# An antibody Fv against a Methylobacterium YARHG domain-containing protein

The starting design was an antibody Fv set against a largely helical surface of a YARHG domain-containing protein from Methylobacterium.

Target: MAAAASIVLAGTLPALAQSCDELWYQRNLIYKEAGYCFKTANAIRSFGNAGCRFDNQADVPLSARDRAEVDSIRSMERSMRCAP

Starting design: VH: QVQLTESGPGLVAPSQSLSITCTVSGFSLTIYSVHWVRQPPGKGLEWLVVITVLGITYYNSALKSRLSISKDNSKSQVFLKMNSLQTDDTAMYYCARDSAYAYWGQGTTLTVSS VL: DIELTQSPATLSVTPGDSVSLSCRASQSIVMVLHWYQQKSHESPRLLIKYATQLMSGIPSRFSGSGSGTDFTLSINSVETEDFGMYFCQQDYGSPVTFGGGTKLEIK

This is the structural model for those sequences.
Amino acid sequence: MAAAASIVLAGTLPALAQSCDELWYQRNLIYKEAGYCFKTANAIRSFGNAGCRFDNQADVPLSARDRAEVDSIRSMERSMRCAP
Amino acid sequence: QVQLTESGPGLVAPSQSLSITCTVSGFSLTIYSVHWVRQPPGKGLEWLVVITVLGITYYNSALKSRLSISKDNSKSQVFLKMNSLQTDDTAMYYCARDSAYAYWGQGTTLTVSS
Amino acid sequence: DIELTQSPATLSVTPGDSVSLSCRASQSIVMVLHWYQQKSHESPRLLIKYATQLMSGIPSRFSGSGSGTDFTLSINSVETEDFGMYFCQQDYGSPVTFGGGTKLEIK
């Protein structure tokens, strides 16, 4: 029976187990922690703007890994057809 | 309550391998990255590696050939392996959350001695 | 690698003194600089993130300033619980690096 191959491949379940809501949250949490002032109602409700310092997303001082992670998350959101 | 806890072997002989586990609670590994940082006795802090929320890994280049990191999101565990241990790998090993480390584990001591 | 140079290596003070600890980066890290306190046999404690953002629960006598390459941690009126090691850390560039530390000790 070939059923053993499908169980062995269960450990390869895609990293895409994350939802669009989780990806959106992860990306914006990076910006929240770095002091971004959110503009959308959803982001303001989720993270708030208390103590924010940067009105333009391009001005936010992200770490090297945060910049790379934002790019990776955006790529994943695109491949999953998440709403903009 | 956010908590990170390291567990490891304590004492290891030179040339052998280290395996340490960071068990987390109060947050999800799908939302926050985890870093490993070590501190030799009486000395400063040295960053080792990060595993990101998407499972991407970045290593300290000086140690990259000897390090590997992985995680199990469902078990809330992060695993560090270091090969070819030498006596100067003796240190406290910490796991820490996120890029500005607001949360640290208590650390686990590794002693590398023959 | 981006080097962080902390000075002085040791700072001996009397409680009530105000002090400034320096961290200098070998290249611009914008504001991606964090400050930690570490007491004997304890894990580091994040005081300030992104050069100036005081963490919740940290006394207001701590403040951070600077951008680019020169950063300062200030402690107004040092308390006895403030003695210990202080480290700066950057993660603007890869790898993550820490300064060598400043020991704040009682005179």
């Amino acid at each position: 029976m070939a059923a053993a191959a499908s169980i062995v491949l269960a450990g390869t379940l895609p990293a895409l187990a994350q939802s669009c809501d989780e990806l959106w949250y992860q990306r914006n949490l990076i910006y929240k922690e770095a002091g971004y002032c959110f503009k959308t109602a959803n982001a303001i409700r989720s993270f708030g703007n208390a103590g924010c310092r940067f009105d333009n997303q391009a001005d936010v001082p992200l770490s090297a890994r945060d910049r790379a992670e934002v790019d990776s998350i955006r790529s994943m959101e695109r491949s999953m057809r998440c709403a903009p | 309550q956010v908590q990170l806890t390291e567990s490891g072997p304590g004492l290891v002989a030179p040339s052998q391998s280290l395996s340490i586990t960071c068990t987390v609670s109060g947050f999800s590994l799908t939302i926050y990255s985890v870093h490993w940082v070590r501190q030799p006795p009486g000395k400063g802090l040295e960053w080792l590696v990060v595993i990101t929320v998407l499972g991407i890994t970045y290593y300290n280049s000086a140690l990259k050939s000897r390090l590997s990191i992985s995680k199990d999101n469902s078990k809330s565990q992060v695993f560090l392996k270091m090969n070819s241990l030498q006596t100067d790998d003796t240190a406290m090993y910490y796991c820490a959350r996120d890029s500005a480390y607001a949360y640290w584990g208590q650390g686990t001591t590794l002693t590398v001695s023959s | 690698d981006i080097e962080l140079t902390q000075s002085p290596a040791t700072l001996s003070v009397t409680p009530g003194d105000s002090v400034s600890l320096s961290c200098r980066a070998s290249q611009s890290i914008v504001m991606v600089l964090h400050w930690y306190q570490q007491k004997s046999h304890e894990s580091p404690r994040l005081l300030i993130k992104y050069a100036t953002q005081l963490m919740s629960g940290i006394p207001s006598r701590f403040s951070g300033s600077g951008s680019g390459t020169d950063f300062t941690l200030s402690i107004n009126s040092v308390e006895t619980e403030d003695f210990g090691m202080y480290f700066c850390q950057q993660d603007y560039g890869s790898p993550v690096t820490f300064g060598g530390g400043t020991k704040l000790e009682i005179k």

All structures and binding outcomes described here were computed, and none was measured experimentally. Residues are numbered sequentially along each chain.

The heavy chain lay across two helical stretches of the target, one bearing Tyr25, Gln26 and Leu29, the other Arg65, Glu69, Ser72 and Ile73. The light chain met target Glu33, Ala34, Arg53 and the segment from Pro61 to Arg67. Each step mutated the working design, meaning the best design so far.

## Light-chain CDR3 and the heavy-chain loops

Step 1 changed light-chain Tyr92 to Phe. The tyrosine had rested against target Arg67 and made backbone-mediated hydrogen bonds with that residue and Ala64. The predicted outlook for binding was negative. No reliable pose emerged, but since Phe lacks only the hydroxyl, that group probably mattered.

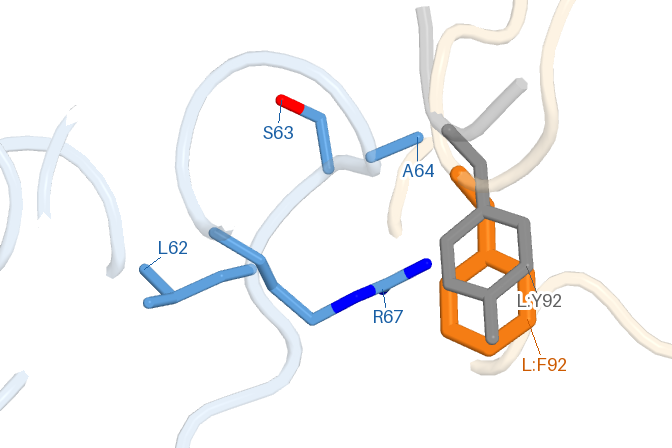
Light-chain Tyr92 to Phe near target Ala64 and Arg67, with the old side chain gray, the new one orange and target residues blue. These views use one predicted model apiece and draw its polar contacts as dashes; a bond that most other predictions lack is treated as absent in the text.

Step 2 combined heavy-chain Thr52 to Ile, Ile56 to Leu and Asp98 to Trp with light-chain Ser94 to Ala. Thr52 had touched target Glu69 and Asp98 had sat near the like-charged target Glu33, while Ile56 and Ser94 grazed target Ser72 and Ala64, respectively. The variant was predicted to perform far worse than the working design. Its placement was uncertain, and no single mutation could be blamed.

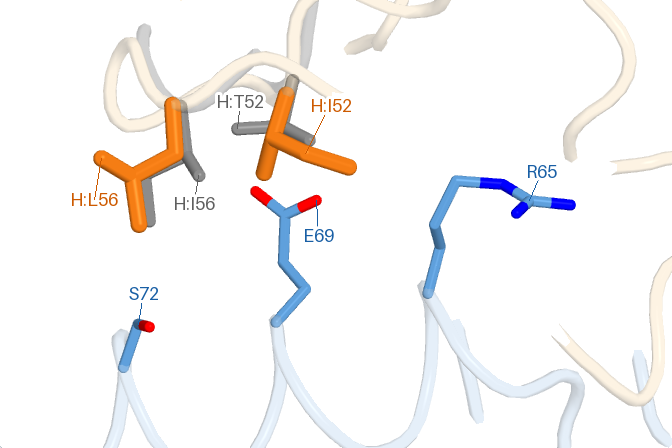
Heavy-chain Thr52 to Ile and Ile56 to Leu, overlaid on the earlier pose near target Arg65, Glu69 and Ser72.

Step 3 changed light-chain Gln53 to Ile and Val96 to Glu. Gln53 had lain against target Arg53, whereas Val96 had no lasting contact. In the prediction, this form performed on a par with the working design, and it was not kept. Ile53 still met target Arg53, and target Arg65 gained a salt bridge with Glu96 and a hydrogen bond with heavy-chain His35. Heavy-chain Leu54 lost contact with target Ile73, but the contacts did not clearly explain the neutral result.

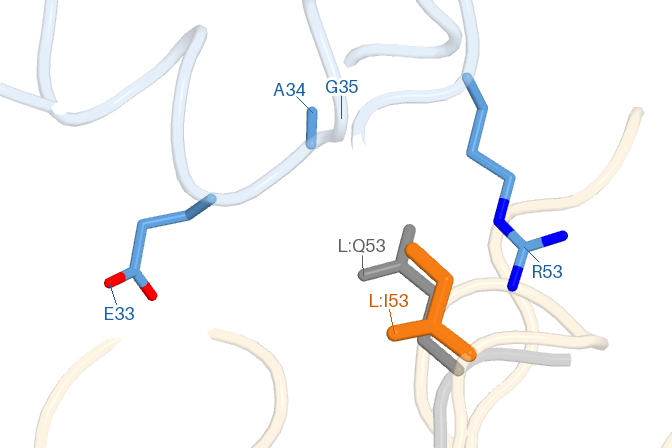
Light-chain Gln53 to Ile beside target Ala34 and Arg53.

Step 4 changed heavy-chain Leu54 to Ala and light-chain Val32 to Ala. The leucine had covered target Ser72 and Ile73, and the valine target Pro61 and Ser63. Introduced together, the mutations were a large setback for modelled binding. No dependable pose was found; trimming both side chains plausibly removed useful nonpolar contact.

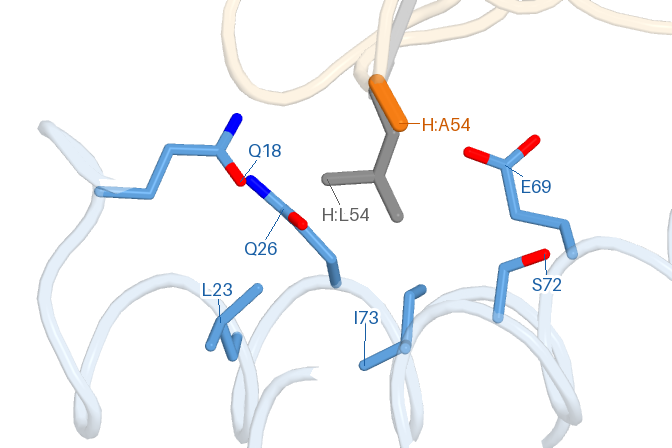
Heavy-chain Leu54 to Ala, overlaid on the earlier pose near target Ser72 and Ile73.

Step 5 joined heavy-chain Val53 to Leu and Tyr58 to Thr with light-chain Asp91 to Pro and Ser94 to Ala. Val53 had contacted target Gln26 and Glu69, and Tyr58 target Arg65. Asp91 had touched target Ser63 and shared a backbone hydrogen bond with target Ala64, which Ser94 brushed. When evaluated, the set hurt predicted binding. The pose was unresolved, though proline's constraint on the loop or the loss of the aromatic ring may have contributed.

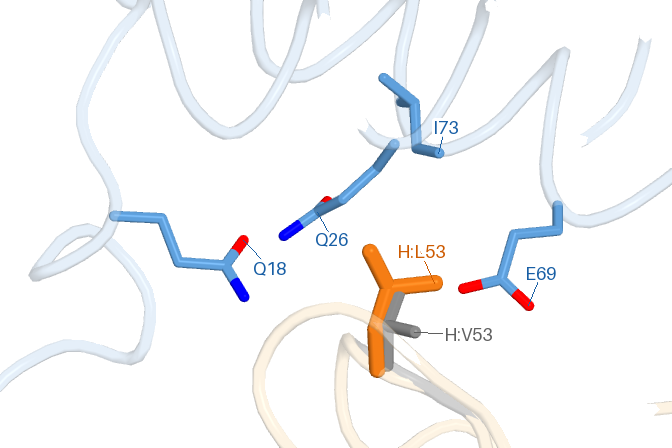
Heavy-chain Val53 to Leu, overlaid on the earlier pose near target Gln26 and Glu69.

Step 6 changed heavy-chain Ile31 to Asn, along with light-chain Asp91 to Asn, Tyr92 to Asp and Ser94 to Trp. Ile31 had leaned on target Tyr25, and the light-chain trio had lined target Ser63, Ala64 and Arg67. Once these were introduced, the Fv was expected to be a much weaker binder. Without a trustworthy pose, lost packing by Ile31 or Tyr92 remained only a possible cause.

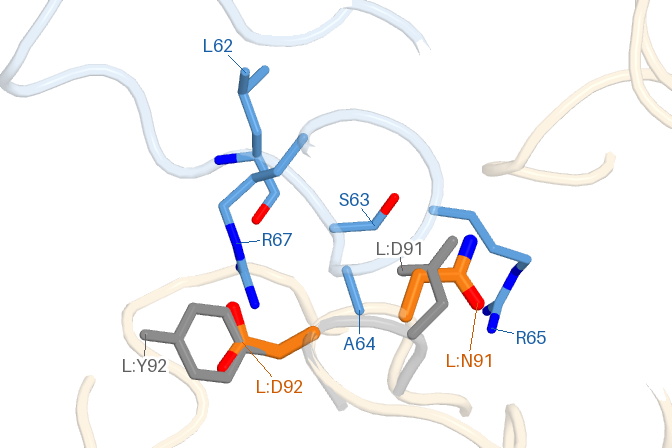
Light-chain Tyr92 to Asp and Asp91 to Asn, overlaid on the earlier pose near target Ser63, Ala64 and Arg67.

Step 7 combined heavy-chain Ile31 to Ser and Leu54 to Arg with light-chain Asp91 to Asn and Gly93 to Ser. The heavy-chain pair had touched target Tyr25, Ser72 and Ile73, and the light-chain pair target Ser63 and Ala64. The computed binding outlook was strongly negative. The complex could not be modelled with confidence, but polar side chains may have suited the two hydrophobic positions poorly.

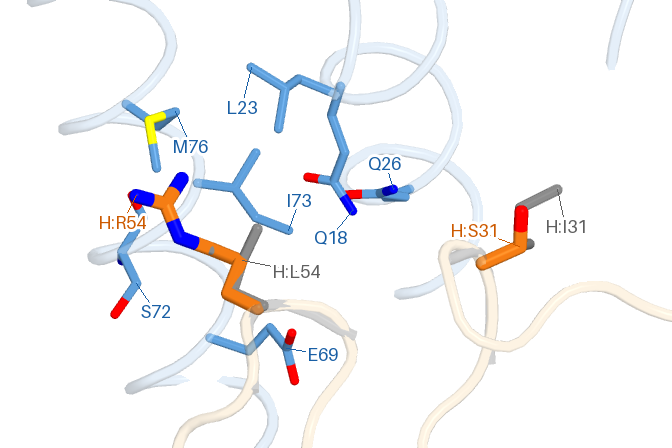
Heavy-chain Leu54 to Arg and Ile31 to Ser, overlaid on the earlier pose near target Gln26, Ser72 and Ile73.

Step 8 changed light-chain Asp91 to Phe, at the contact with target Ser63 and Ala64. The variant performed worse than the working design in the prediction. No firm pose resulted; a bulky nonpolar ring was perhaps a poor match for this polar stretch.

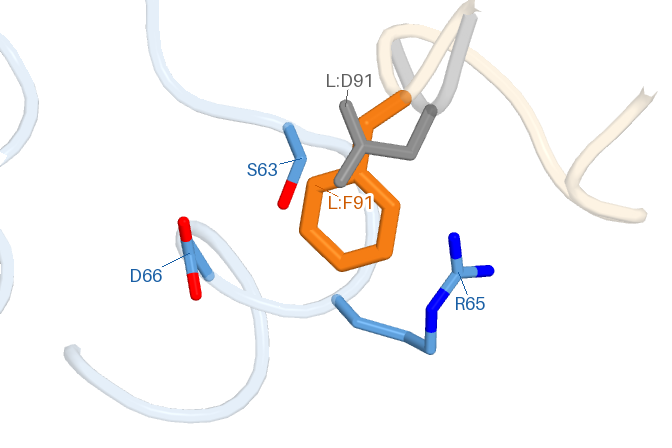
Light-chain Asp91 to Phe, overlaid on the earlier pose near target Ser63, Arg65 and Asp66.

Step 9 changed light-chain Tyr92 to Leu, again replacing the partner of target Ala64 and Arg67. This form was predicted to perform worse than the working design, and its pose was uncertain. Taken with step 1, this suggested that hydrophobic bulk alone could not replace tyrosine.

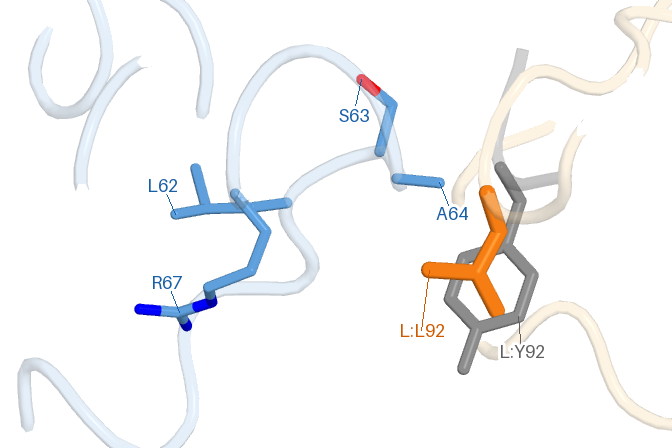
Light-chain Tyr92 to Leu beside target Ala64 and Arg67.

## Around target Glu33, Arg53 and Arg65

Step 10 changed heavy-chain Val53 to Ser and Asp98 to His. Val53 had lain against target Gln26 and Glu69, and Asp98 near target Glu33. Introduced into this binder, the pair was neutral for predicted binding and was not retained. Ser53 hydrogen-bonded to target Glu69 and His98 to target Glu33. These gains may have been offset, because heavy-chain Thr52 lost its packing on Glu69 and light-chain Lys49 its salt bridge with Glu33.

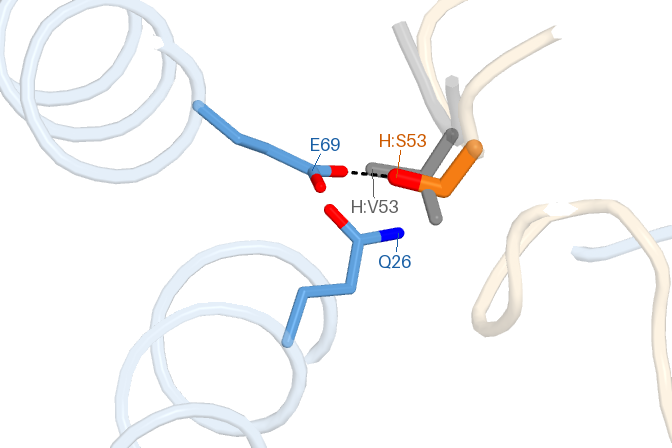
Heavy-chain Val53 to Ser beside target Gln26 and Glu69.

Step 11 paired heavy-chain Ile31 to Ser with light-chain Gln53 to Thr, replacing residues that had touched target Tyr25 and Arg53, respectively. On evaluation, the pair greatly hurt computed binding and gave no reliable pose. As in steps 6 and 7, a polar residue at heavy-chain position 31 accompanied a large loss, although it was never tested alone.

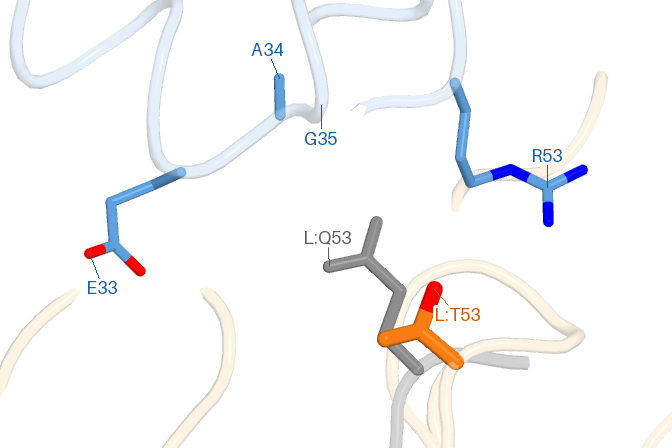
Light-chain Gln53 to Thr beside target Ala34 and Arg53.

Step 12 changed light-chain Val96 to Asp, where the valine had made no persistent contact. Once it was introduced, the Fv became a much tighter predicted binder, and this variant replaced the start as the working design. Asp96 formed a salt bridge with target Arg65, while heavy-chain Leu54 lost contact with target Ile73. Charge pairing probably drove the gain. Glu had made the same bridge in step 3 without net benefit, so either the shorter acid fitted better or the accompanying mutation had masked the effect.

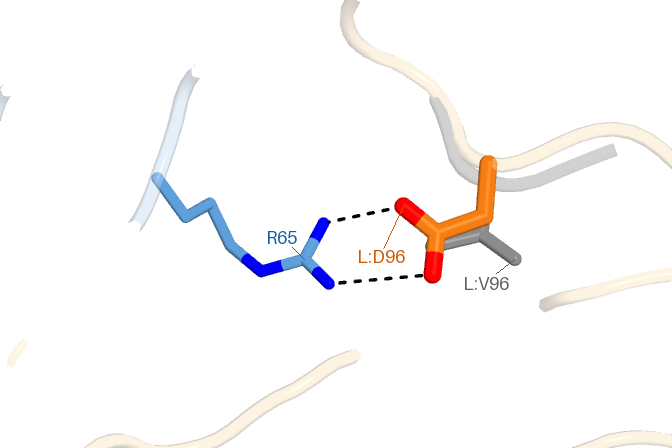
Light-chain Val96 to Asp beside target Arg65.

Step 13 changed heavy-chain Ile31 to Phe and light-chain Asp96 to Phe, replacing the partners of target Tyr25 and Arg65. The variant was predicted to perform far worse than the working design. It could not be placed reliably, but Phe cannot form a salt bridge, which offered a likely reason. The larger ring at position 31 may also have contributed.

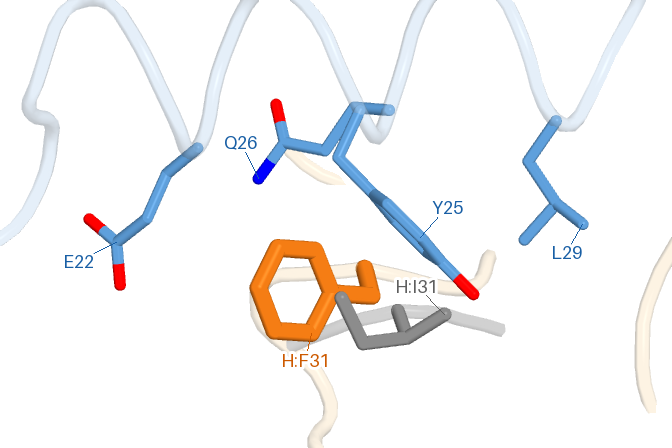
Heavy-chain Ile31 to Phe beside target Tyr25 and Leu29.

Step 14 changed heavy-chain Ile56 to Thr and Asp98 to Gly. Ile56 had grazed target Glu69 and Ser72, and Asp98 by then had no stable contact. This form performed better than the working design in the prediction, and both mutations were carried forward. Thr56 only brushed target Glu69, and Gly98 target Glu33. Elsewhere, heavy-chain Thr30 gained a hydrogen bond to target Glu22, and heavy-chain Leu54 gained a backbone hydrogen bond with target Glu69 while leaving target Gln18. Removing an acid near Glu33 may have helped, though that had not sufficed in the variants carrying the larger Trp or His.

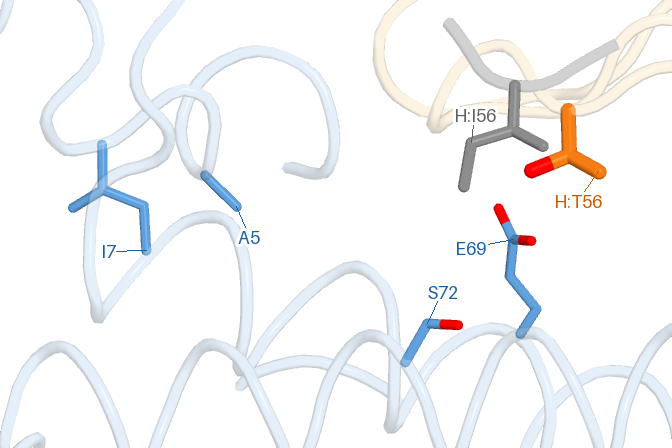
Heavy-chain Ile56 to Thr beside target Glu69 and Ser72.

## The CDR1 and CDR2 contacts

Step 15 changed light-chain Tyr50 to Asp. The ring had rested on target Ala34 and Pro61. In this binder, the mutation was a large setback for predicted binding. Asp50 kept only the Pro61 contact. Despite new contacts elsewhere, heavy-chain Thr30 lost its bond to target Glu22, and heavy-chain Ile31 and Tyr32 lost their packing on target Tyr25 and Leu29. The short acid probably failed to fill the space and may have been repelled by target Glu33.

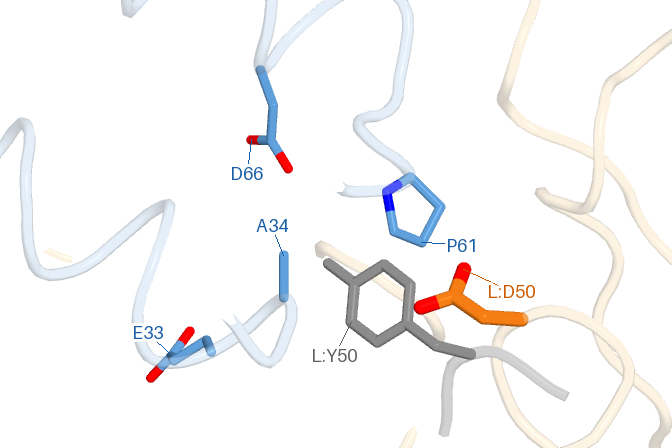
Light-chain Tyr50 to Asp among target Glu33, Ala34, Pro61 and Asp66.

Step 16 combined heavy-chain Ile31 to Leu with light-chain Met31 to Leu, Val32 to Asn and Gln53 to Thr. Ile31 had touched target Tyr25, and Met31 and Val32 target Pro61. Gln53 had met target Arg53 and hydrogen-bonded to the backbone of target Ala34. When evaluated, the set helped predicted binding, and all four mutations entered the working design.

Heavy-chain Leu31 now spanned target Tyr25 and Leu29, and light-chain Leu31 target Phe54 and Pro61. Asn32 hydrogen-bonded to the backbone of target Pro61, and Thr53 to target Arg53. Heavy-chain Leu54 regained target Ile73, although light-chain Asp91 lost a salt bridge with target Arg65. Broader packing and new hydrogen bonds plausibly shared the credit. The presence of Thr53 here also pointed to heavy-chain Ser31 as the likelier problem in step 11.

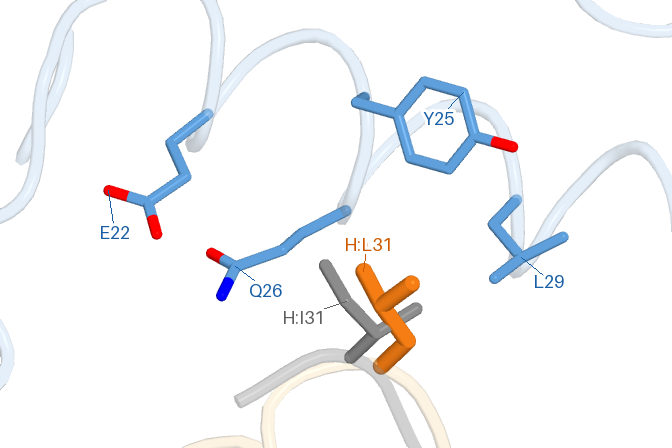
Heavy-chain Ile31 to Leu beside target Tyr25 and Leu29.

Step 17 changed heavy-chain Val50 to Tyr and Leu54 to His. Val50 had touched target Arg65, and Leu54 target Glu69, Ile73 and Met76. With both introduced, the Fv became a weaker binder in the model. Tyr50 stayed against Arg65 and hydrogen-bonded to Glu69, which lost its bond with heavy-chain Thr52. His54 bonded to target Gln26 but kept only Met76 of its former partners. The new polar contacts apparently did not repay what was lost.

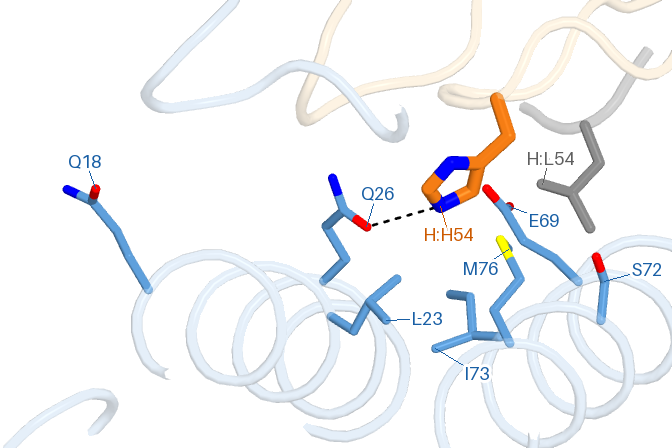
Heavy-chain Leu54 to His among target Gln26, Glu69, Ile73 and Met76.

## The interface as a whole

The best design was that of step 16, predicted to bind far better than the start and modelled with a confident interface. It carried heavy-chain Ile31 to Leu, Ile56 to Thr and Asp98 to Gly, with light-chain Met31 to Leu, Val32 to Asn, Gln53 to Thr and Val96 to Asp.

Final design: VH: QVQLTESGPGLVAPSQSLSITCTVSGFSLTLYSVHWVRQPPGKGLEWLVVITVLGTTYYNSALKSRLSISKDNSKSQVFLKMNSLQTDDTAMYYCARGSAYAYWGQGTTLTVSS VL: DIELTQSPATLSVTPGDSVSLSCRASQSIVLNLHWYQQKSHESPRLLIKYATTLMSGIPSRFSGSGSGTDFTLSINSVETEDFGMYFCQQDYGSPDTFGGGTKLEIK

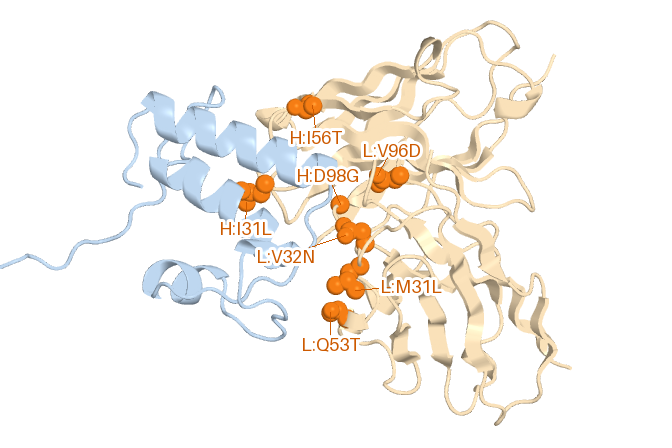
The final complex, with the target pale blue, the binder pale orange and side chains that differ from the start as orange spheres.

The predictions most clearly favored Asp at light-chain position 96, paired with target Arg65. Single mutations also supported keeping light-chain Tyr50 against target Ala34 and Pro61, and light-chain Tyr92 beside target Ala64. On the weaker evidence of combined mutations, they favored aliphatic side chains at heavy-chain position 31, facing target Tyr25 and Leu29, at heavy-chain position 54, facing target Ile73 and Met76, and at light-chain position 31, facing target Phe54 and Pro61. Similar evidence supported small hydrogen-bonding residues at light-chain positions 32 and 53, and Gly at heavy-chain position 98.

The predictions argued against an acid at light-chain position 50, Phe at light-chain position 91 and purely hydrophobic replacements for light-chain Tyr92. More tentatively, they disfavored polar residues at heavy-chain positions 31 and 54, where the preferred designs kept nonpolar contact with the target's helices.